# Substitutions in a helical minibinder against a YbjN domain

The site on this YbjN domain-containing protein from Polaromonas sp. poses a problem of mixed chemistry. Its strands expose aliphatic and aromatic side chains among polar and charged ones, and the adjoining loops set arginines and aspartates beside hydrophobic residues. A binder has to cover the nonpolar patches while leaving the polar groups either a partner or access to water.

Target sequence: MRTPSLFELITGYMDEAGRHYESDADCGLVVAQIGGEHGNWHTYVQITEDDEVRRVVIHAQLPARIPAGTRLKVAELLTRINYELIVGNFELGLEDGDVLFKTALDLADGHLTKAMFERMYLLNCQVMNQHYGRIWSVAFGEAVAPGMDVATHRLDGTFLQ

Starting binder, 90 residues: SKYKKLSKEEEKEVLEKAKDALIRKDFDETERYIEILENAVIASIEDGEDDVEIAELRVIILLYLLILARRNAEGRERKRNYIDILISKS

Folding the sequences together gives this model.
Amino acid sequence: MRTPSLFELITGYMDEAGRHYESDADCGLVVAQIGGEHGNWHTYVQITEDDEVRRVVIHAQLPARIPAGTRLKVAELLTRINYELIVGNFELGLEDGDVLFKTALDLADGHLTKAMFERMYLLNCQVMNQHYGRIWSVAFGEAVAPGMDVATHRLDGTFLQ
Amino acid sequence: SKYKKLSKEEEKEVLEKAKDALIRKDFDETERYIEILENAVIASIEDGEDDVEIAELRVIILLYLLILARRNAEGRERKRNYIDILISKS
Repeated sequence: MRTPSLFELITGYMDEAGRHYESDADCGLVVAQIGGEHGNWHTYVQITEDDEVRRVVIHAQLPARIPAGTRLKVAELLTRINYELIVGNFELGLEDGDVLFKTALDLADGHLTKAMFERMYLLNCQVMNQHYGRIWSVAFGEAVAPGMDVATHRLDGTFLQ
Repeated sequence: SKYKKLSKEEEKEVLEKAKDALIRKDFDETERYIEILENAVIASIEDGEDDVEIAELRVIILLYLLILARRNAEGRERKRNYIDILISKS
């Protein structure tokens, strides 16, 4: 009986939950589009499994880069949010304005159960959804509401669906 | 359309160039190849092609990997420069 890889375990758990996603086994990556109350984003499940490392990292990515002029205000907001979180943290790239919410697990020699994966995945989605609107408002102001005309702007050169 | 479409062969070639530039940590060149791939996806969508999902995924993955690679390279550069300063003062 063959032991499933982390990639096979995770894609299996995604399938059992009826989720729509794309995957790339060579990159060890699962990508899903998440529909939130205030806008959509991509979530990446980055899976690393070699002789030295067994690790899962989940990133929810804000679909636009923070303008340079509001990055410090967003940094303050994210710092306050992070201080109240028990699991996970927001990340802001001060040089590029990229915002990610991270949950991660280093398994070492452990087994990734469905419950473990589901908790880290759903918490990630829930926290990004909870704070998405406020982050967007501080970064872009009231002139650009989440889910309105955002799909026609390519703030960082990526696709906005 | 101002967006240039690519053949499957051209797409594969540009993808390999983007991967090679990323491995060499030439992030400006990586971005330029990713932009070519992005434009090709947009051109295919504008032409009404049904089969763009894999190409979109590759662009999304490359952009994500570029972000991570830039962060790692910046951290290493700052640590090395600080160590060099300390050594030069001794």

All structures and effects described here come from computation, and none from experiment. Each trial is compared with the parent sequence, meaning the best design so far. Substitutions are always in the binder, and target residues are marked as such.

## Trial 1: E56K and L63K

Two helix 3 residues without a steady target contact, E56 and L63, become lysines. The pair is predicted to strengthen binding and enters the parent sequence. K56 grazes target L155, T158 and F159, and K63 grazes target H153, R154 and D156. The binder also shifts, bringing its E38 and N39 to target R154 and its V59 to target L155. Closer engagement of this loop may explain the gain, though neither lysine is tested alone.

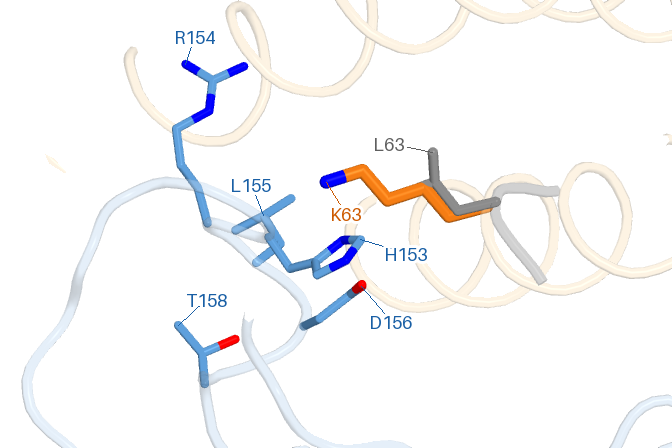
L63K, with the old side chain in gray, the new one in orange, and target H153, R154, L155, D156 and T158 in blue. Throughout, dashed lines are the polar contacts of just the one model drawn; some don't hold up in repeat predictions, and the text doesn't count them.

## Trial 2: E31S

Serine replaces E31 in helix 2, a salt-bridge partner of target R65. Predicted binding is essentially unchanged, and the parent sequence stays. S31 makes no lasting contact, so the bridge probably adds little, as is common when water competes for both charges.

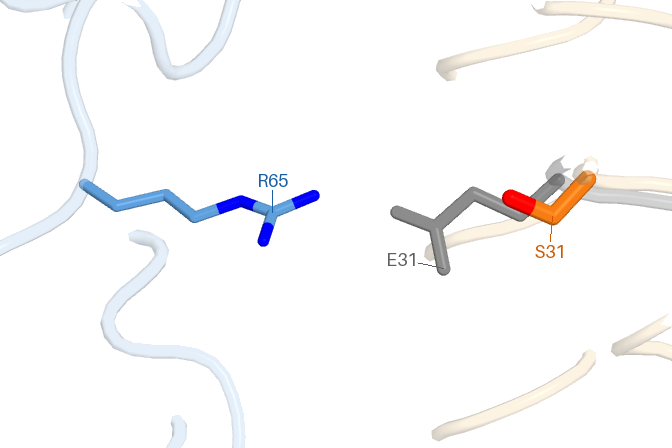
E31S beside target R65.

## Trial 3: E38Y and V41H

In helix 2, E38 becomes tyrosine and V41 histidine. Both original residues rest on target L155, and E38 also hydrogen-bonds to its backbone and forms a salt bridge with target R154. The combination is computed to be unfavorable. Neither ring finds a steady contact, and the binder moves, separating N39 and V59 from their target partners. The rings may fit this loop poorly, and the lost charge may add to the cost.

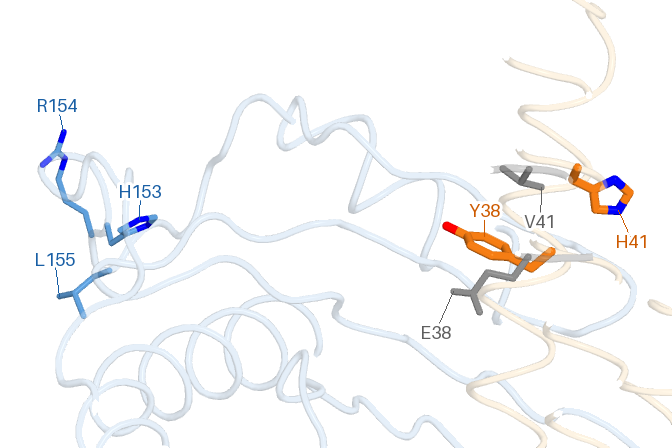
E38Y and V41H with target H153, R154 and L155.

## Trial 4: E35S and E53F

Serine replaces E35 in helix 2, which brushes target R154, and phenylalanine replaces E53 in helix 3, which brushes target F159 and Q161. Together they are predicted to weaken binding. S35 has no steady contact, F53 lies against target E22, and binder E38 loses its salt bridge and backbone hydrogen bond. That indirect loss plausibly outweighs the new packing.

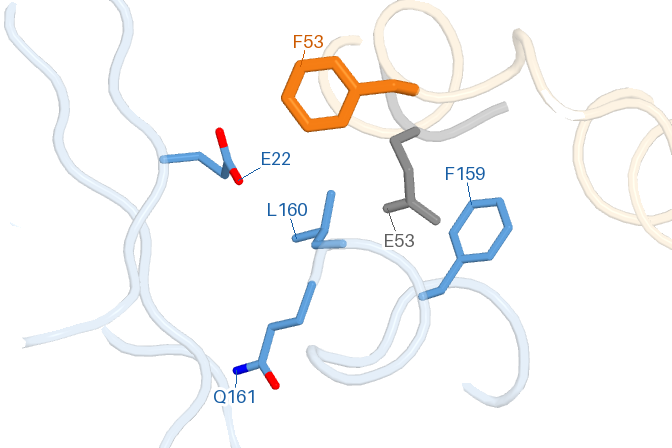
E53F among target E22, F159, L160 and Q161.

## Trial 5: L68S

L68 in helix 3, in light contact with target Q46 and H59, becomes serine. This is computed to be strongly unfavorable, and the binder can no longer be placed reliably. Such slight contacts do not explain the loss. Leucine may instead support the binder's own helix or core.

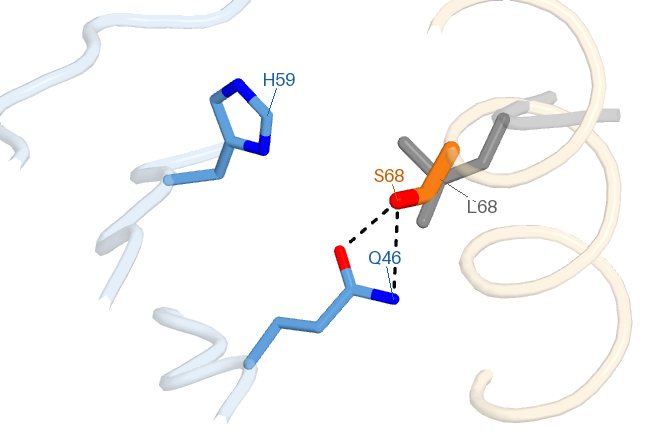
L68S near target Q46 and H59.

## Trial 6: E31Q and Y64M

Glutamine replaces E31, the partner of target R65, and methionine replaces Y64 in helix 3. The tyrosine sits against target L29, Y44 and H59 and hydrogen-bonds to that histidine. Binding is predicted to weaken sharply, with no dependable bound structure. Since position 31 tolerates serine, suspicion falls on losing the ring and hydroxyl at 64, although this pair cannot establish that.

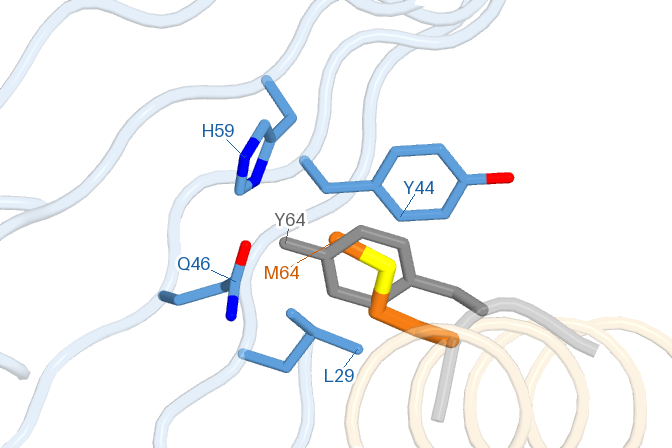
Y64M with target L29, Y44, Q46 and H59.

## Trial 7: E38K and Y64W

Lysine reverses the charge of E38 beside target R154, while tryptophan enlarges Y64 against target L29, Y44 and H59. The computed effect is highly unfavorable, and the new contacts are too uncertain to read. Charge repulsion and an ill-fitting indole are both plausible causes.

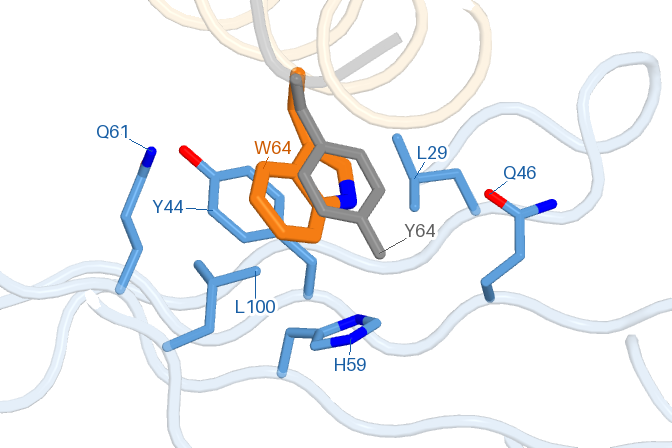
Y64W amid target L29, Y44, Q46, H59, Q61 and L100.

## Trial 8: E38L and I42E

E38 and I42, a turn apart in helix 2 and both against target R154 and L155, become leucine and glutamate. The exchange is predicted to weaken binding. L38 retains only target L155, E42 scarcely reaches target R154, and binder V41 and V59 come off target L155. An acid one turn along apparently cannot restore the salt bridge in this arrangement.

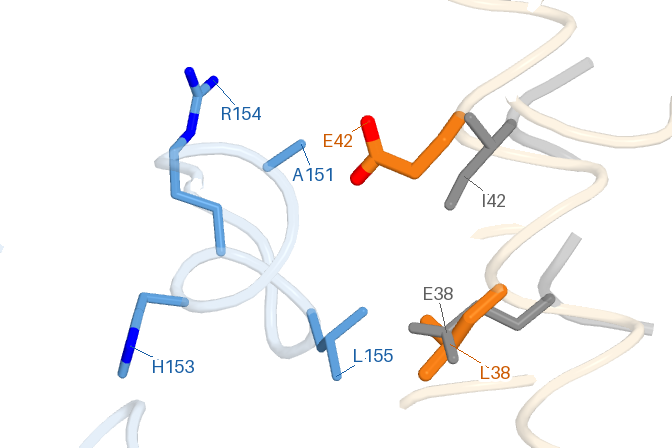
E38L and I42E with target A151, H153, R154 and L155.

## Trial 9: V59F and I60M

In helix 3, phenylalanine replaces V59, which rests on target L155, and methionine replaces I60, which rests on target H42 and Y44. This pair is computed to be very unfavorable. No trustworthy binding mode emerges. Compact, branched side chains may fit here better than longer ones, but either substitution could be responsible.

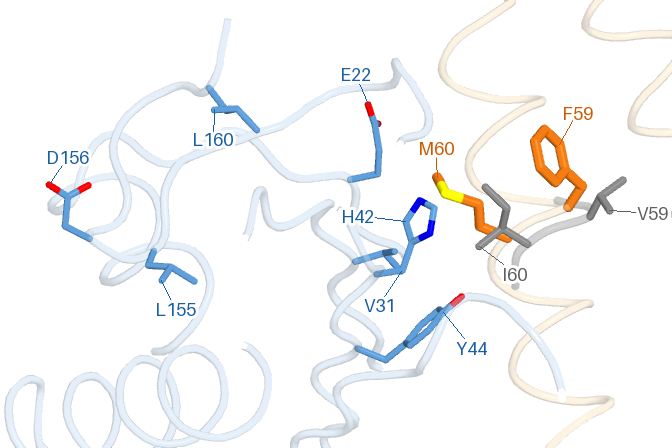
V59F and I60M with target residues including H42, Y44 and L155.

## Trial 10: I54P and L65F

Also in helix 3, I54 has no steady target contact and becomes proline, while L65 just reaches target C27 and becomes phenylalanine. The result is computed to be favorable, and both are carried forward. F65 covers target C27 and L29. Hydrogen bonds appear from binder Y3, K56 and Y64 to target R154, the D156 backbone and Q46, respectively, while binder E38 loses its backbone bond. Broader nonpolar packing by the ring is a likely contributor, though proline could also help by altering the helix.

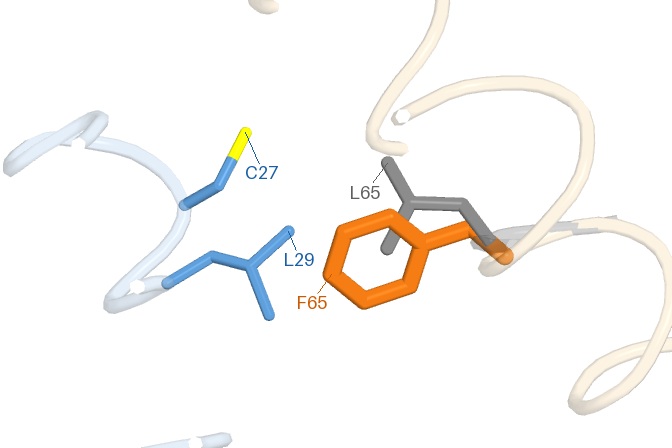
L65F beside target C27 and L29.

## Trial 11: Y64I

Isoleucine replaces Y64, which lies on target L29, Y44 and H59 and now hydrogen-bonds to target Q46 as well as H59. This single substitution is predicted to weaken binding greatly, leaving the binder's position unresolved. With methionine and tryptophan also absent from any favorable variant, the site seems to need tyrosine's particular combination of ring size and hydroxyl.

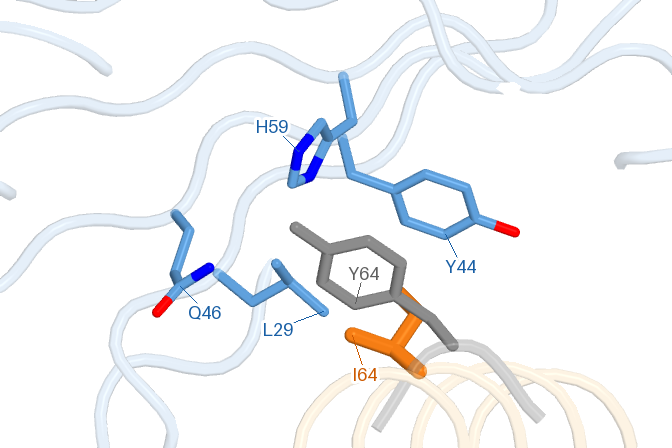
Y64I overlaid on the parent's pose, with target L29, Y44, Q46 and H59.

## Trial 12: E38N

E38, lying against target R154 and L155 and paired with the arginine's charge, becomes asparagine. The change is computed to be unfavorable. N38 turns to target V150, touching it and bonding to its backbone, and the shifted binder loses loop contacts at N39, V41 and I42. New contacts from binder R70 and K79 to target D96 and E52 do not compensate. Glutamate's charge and reach probably position helix 2, consistent with every replacement tried here.

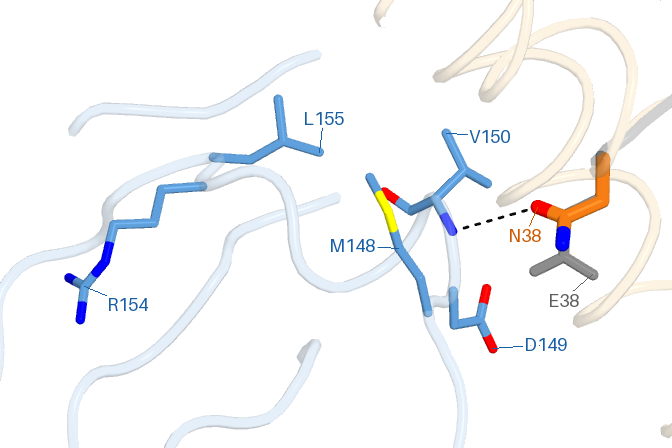
E38N with target M148, D149, V150, R154 and L155.

## Trial 13: I61K and L86E

Lysine replaces I61 in helix 3, which contacts target D24 and L29, and glutamate replaces L86 in helix 4, which has no steady partner. Predicted binding weakens. K61 keeps target L29 and gains a salt bridge to target D24, while E86 skims target C27. However, binder Y3, K56 and K63 lose hydrogen bonds to the target loop spanning T152 to D156. The new ion pair seems not to repay these losses, whichever substitution causes them.

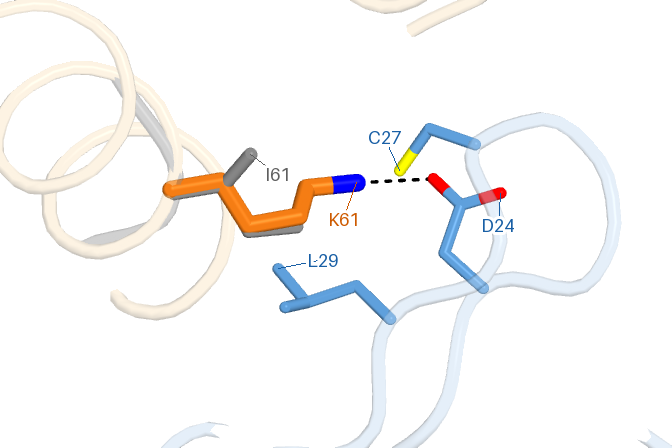
I61K beside target D24, C27 and L29.

## Trial 14: A18M and I67T

A18 in helix 1, without a steady target contact, becomes methionine, and I67 in helix 3, against target D98, becomes threonine. The effect is computed to be about neutral, so neither is kept. M18 finds no partner. T67 hydrogen-bonds to target Q61 and D98 and touches target L100. Binder I60, R70 and R78 gain contacts, but I61 loses target D24 and Y64 loses its bond to target Q46. Gains and losses may simply cancel.

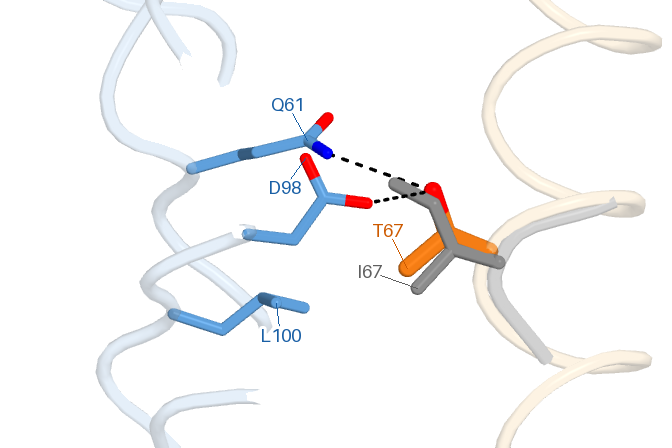
I67T with target Q61, D98 and L100.

## Trial 15: V59F

V59, resting on target L155, now becomes phenylalanine on its own. The substitution is predicted to weaken binding. F59 holds no steady contact, and as the binder shifts, Y3 and E38 lose their polar links to target R154. The ring is probably too bulky beside this loop, which could also explain part of trial 9.

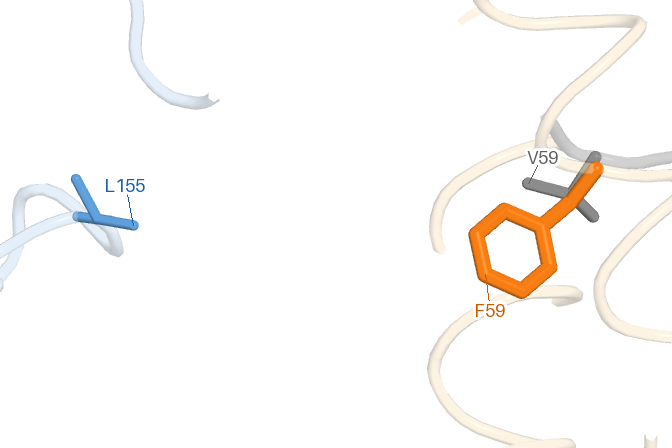
V59F near target L155.

## Trial 16: K79Q

Glutamine replaces K79, a helix 4 residue with no persistent target contact. Binding is predicted to strengthen greatly, and the substitution is kept. Q79 also lacks a steady partner, but binder I61 gains target C27, I67 gains target L100, and E74 forms a salt bridge with target R55. Contacts at 79 do not explain the gain. Removing a positive charge might let helices 3 and 4 settle differently.

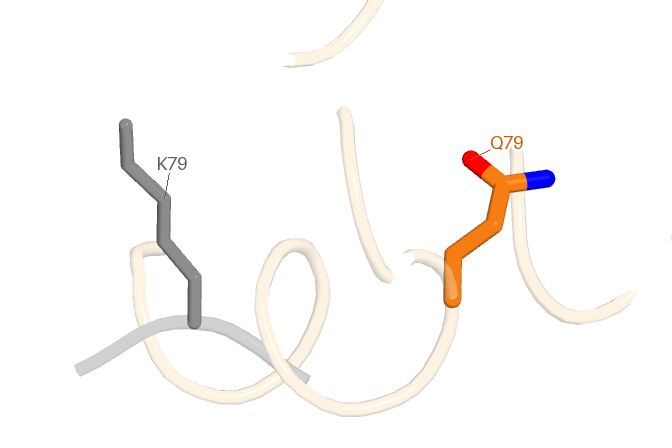
K79Q, with the previous binder overlaid on the new pose and no target residue near enough to draw.

## The resulting design

The best design comes from trial 16 and carries I54P, E56K, L63K, L65F and K79Q. It is predicted to bind far more strongly than the starting binder, and its interface is modelled with confidence.

Final sequence: SKYKKLSKEEEKEVLEKAKDALIRKDFDETERYIEILENAVIASIEDGEDDVEPAKLRVIILKYFLILARRNAEGRERQRNYIDILISKS

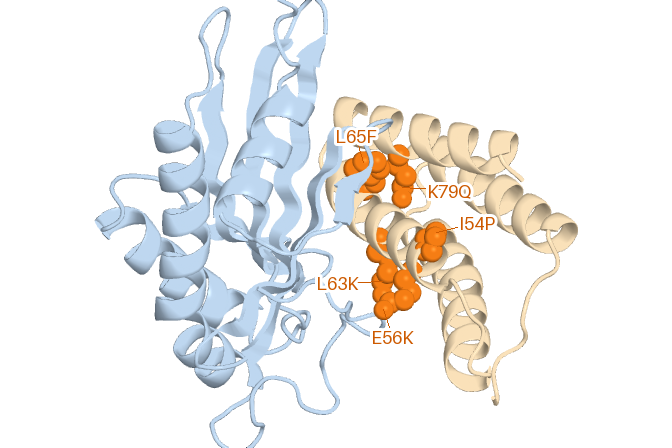
The final complex, with the target in pale blue, the binder in pale orange and the substituted side chains as orange spheres.

## What the predictions favor at this site

Across the target's strands, the predictions favor a mostly nonpolar helix with tyrosine at binder position 64, packing against target L29, Y44 and H59 and hydrogen-bonding to target Q46 and H59. Branched aliphatic residues at 60 and 61 and phenylalanine at 65 surround it, though these positions are only tested in pairs. Leucine is preferred to serine at 68, while 67 appears to accept isoleucine or threonine.

At the target loop bearing R154 and L155, they favor glutamate at binder position 38 and a compact valine at 59, accompanied by nonpolar residues at 41 and 42. Lysines at 56 and 63 end up bonded to the backbone of target D156 and T152. In helix 4, neutral glutamine is much preferred to lysine at 79, apparently for indirect reasons.

The changes to avoid are replacing binder Y64 or E38, putting serine at 68 and adding bulk beside target L155. A salt bridge alone is a poor guide: the one to target R65 appears dispensable, and a new one to target D24 comes with weaker predicted binding. The favored designs hold the strands and the loop together.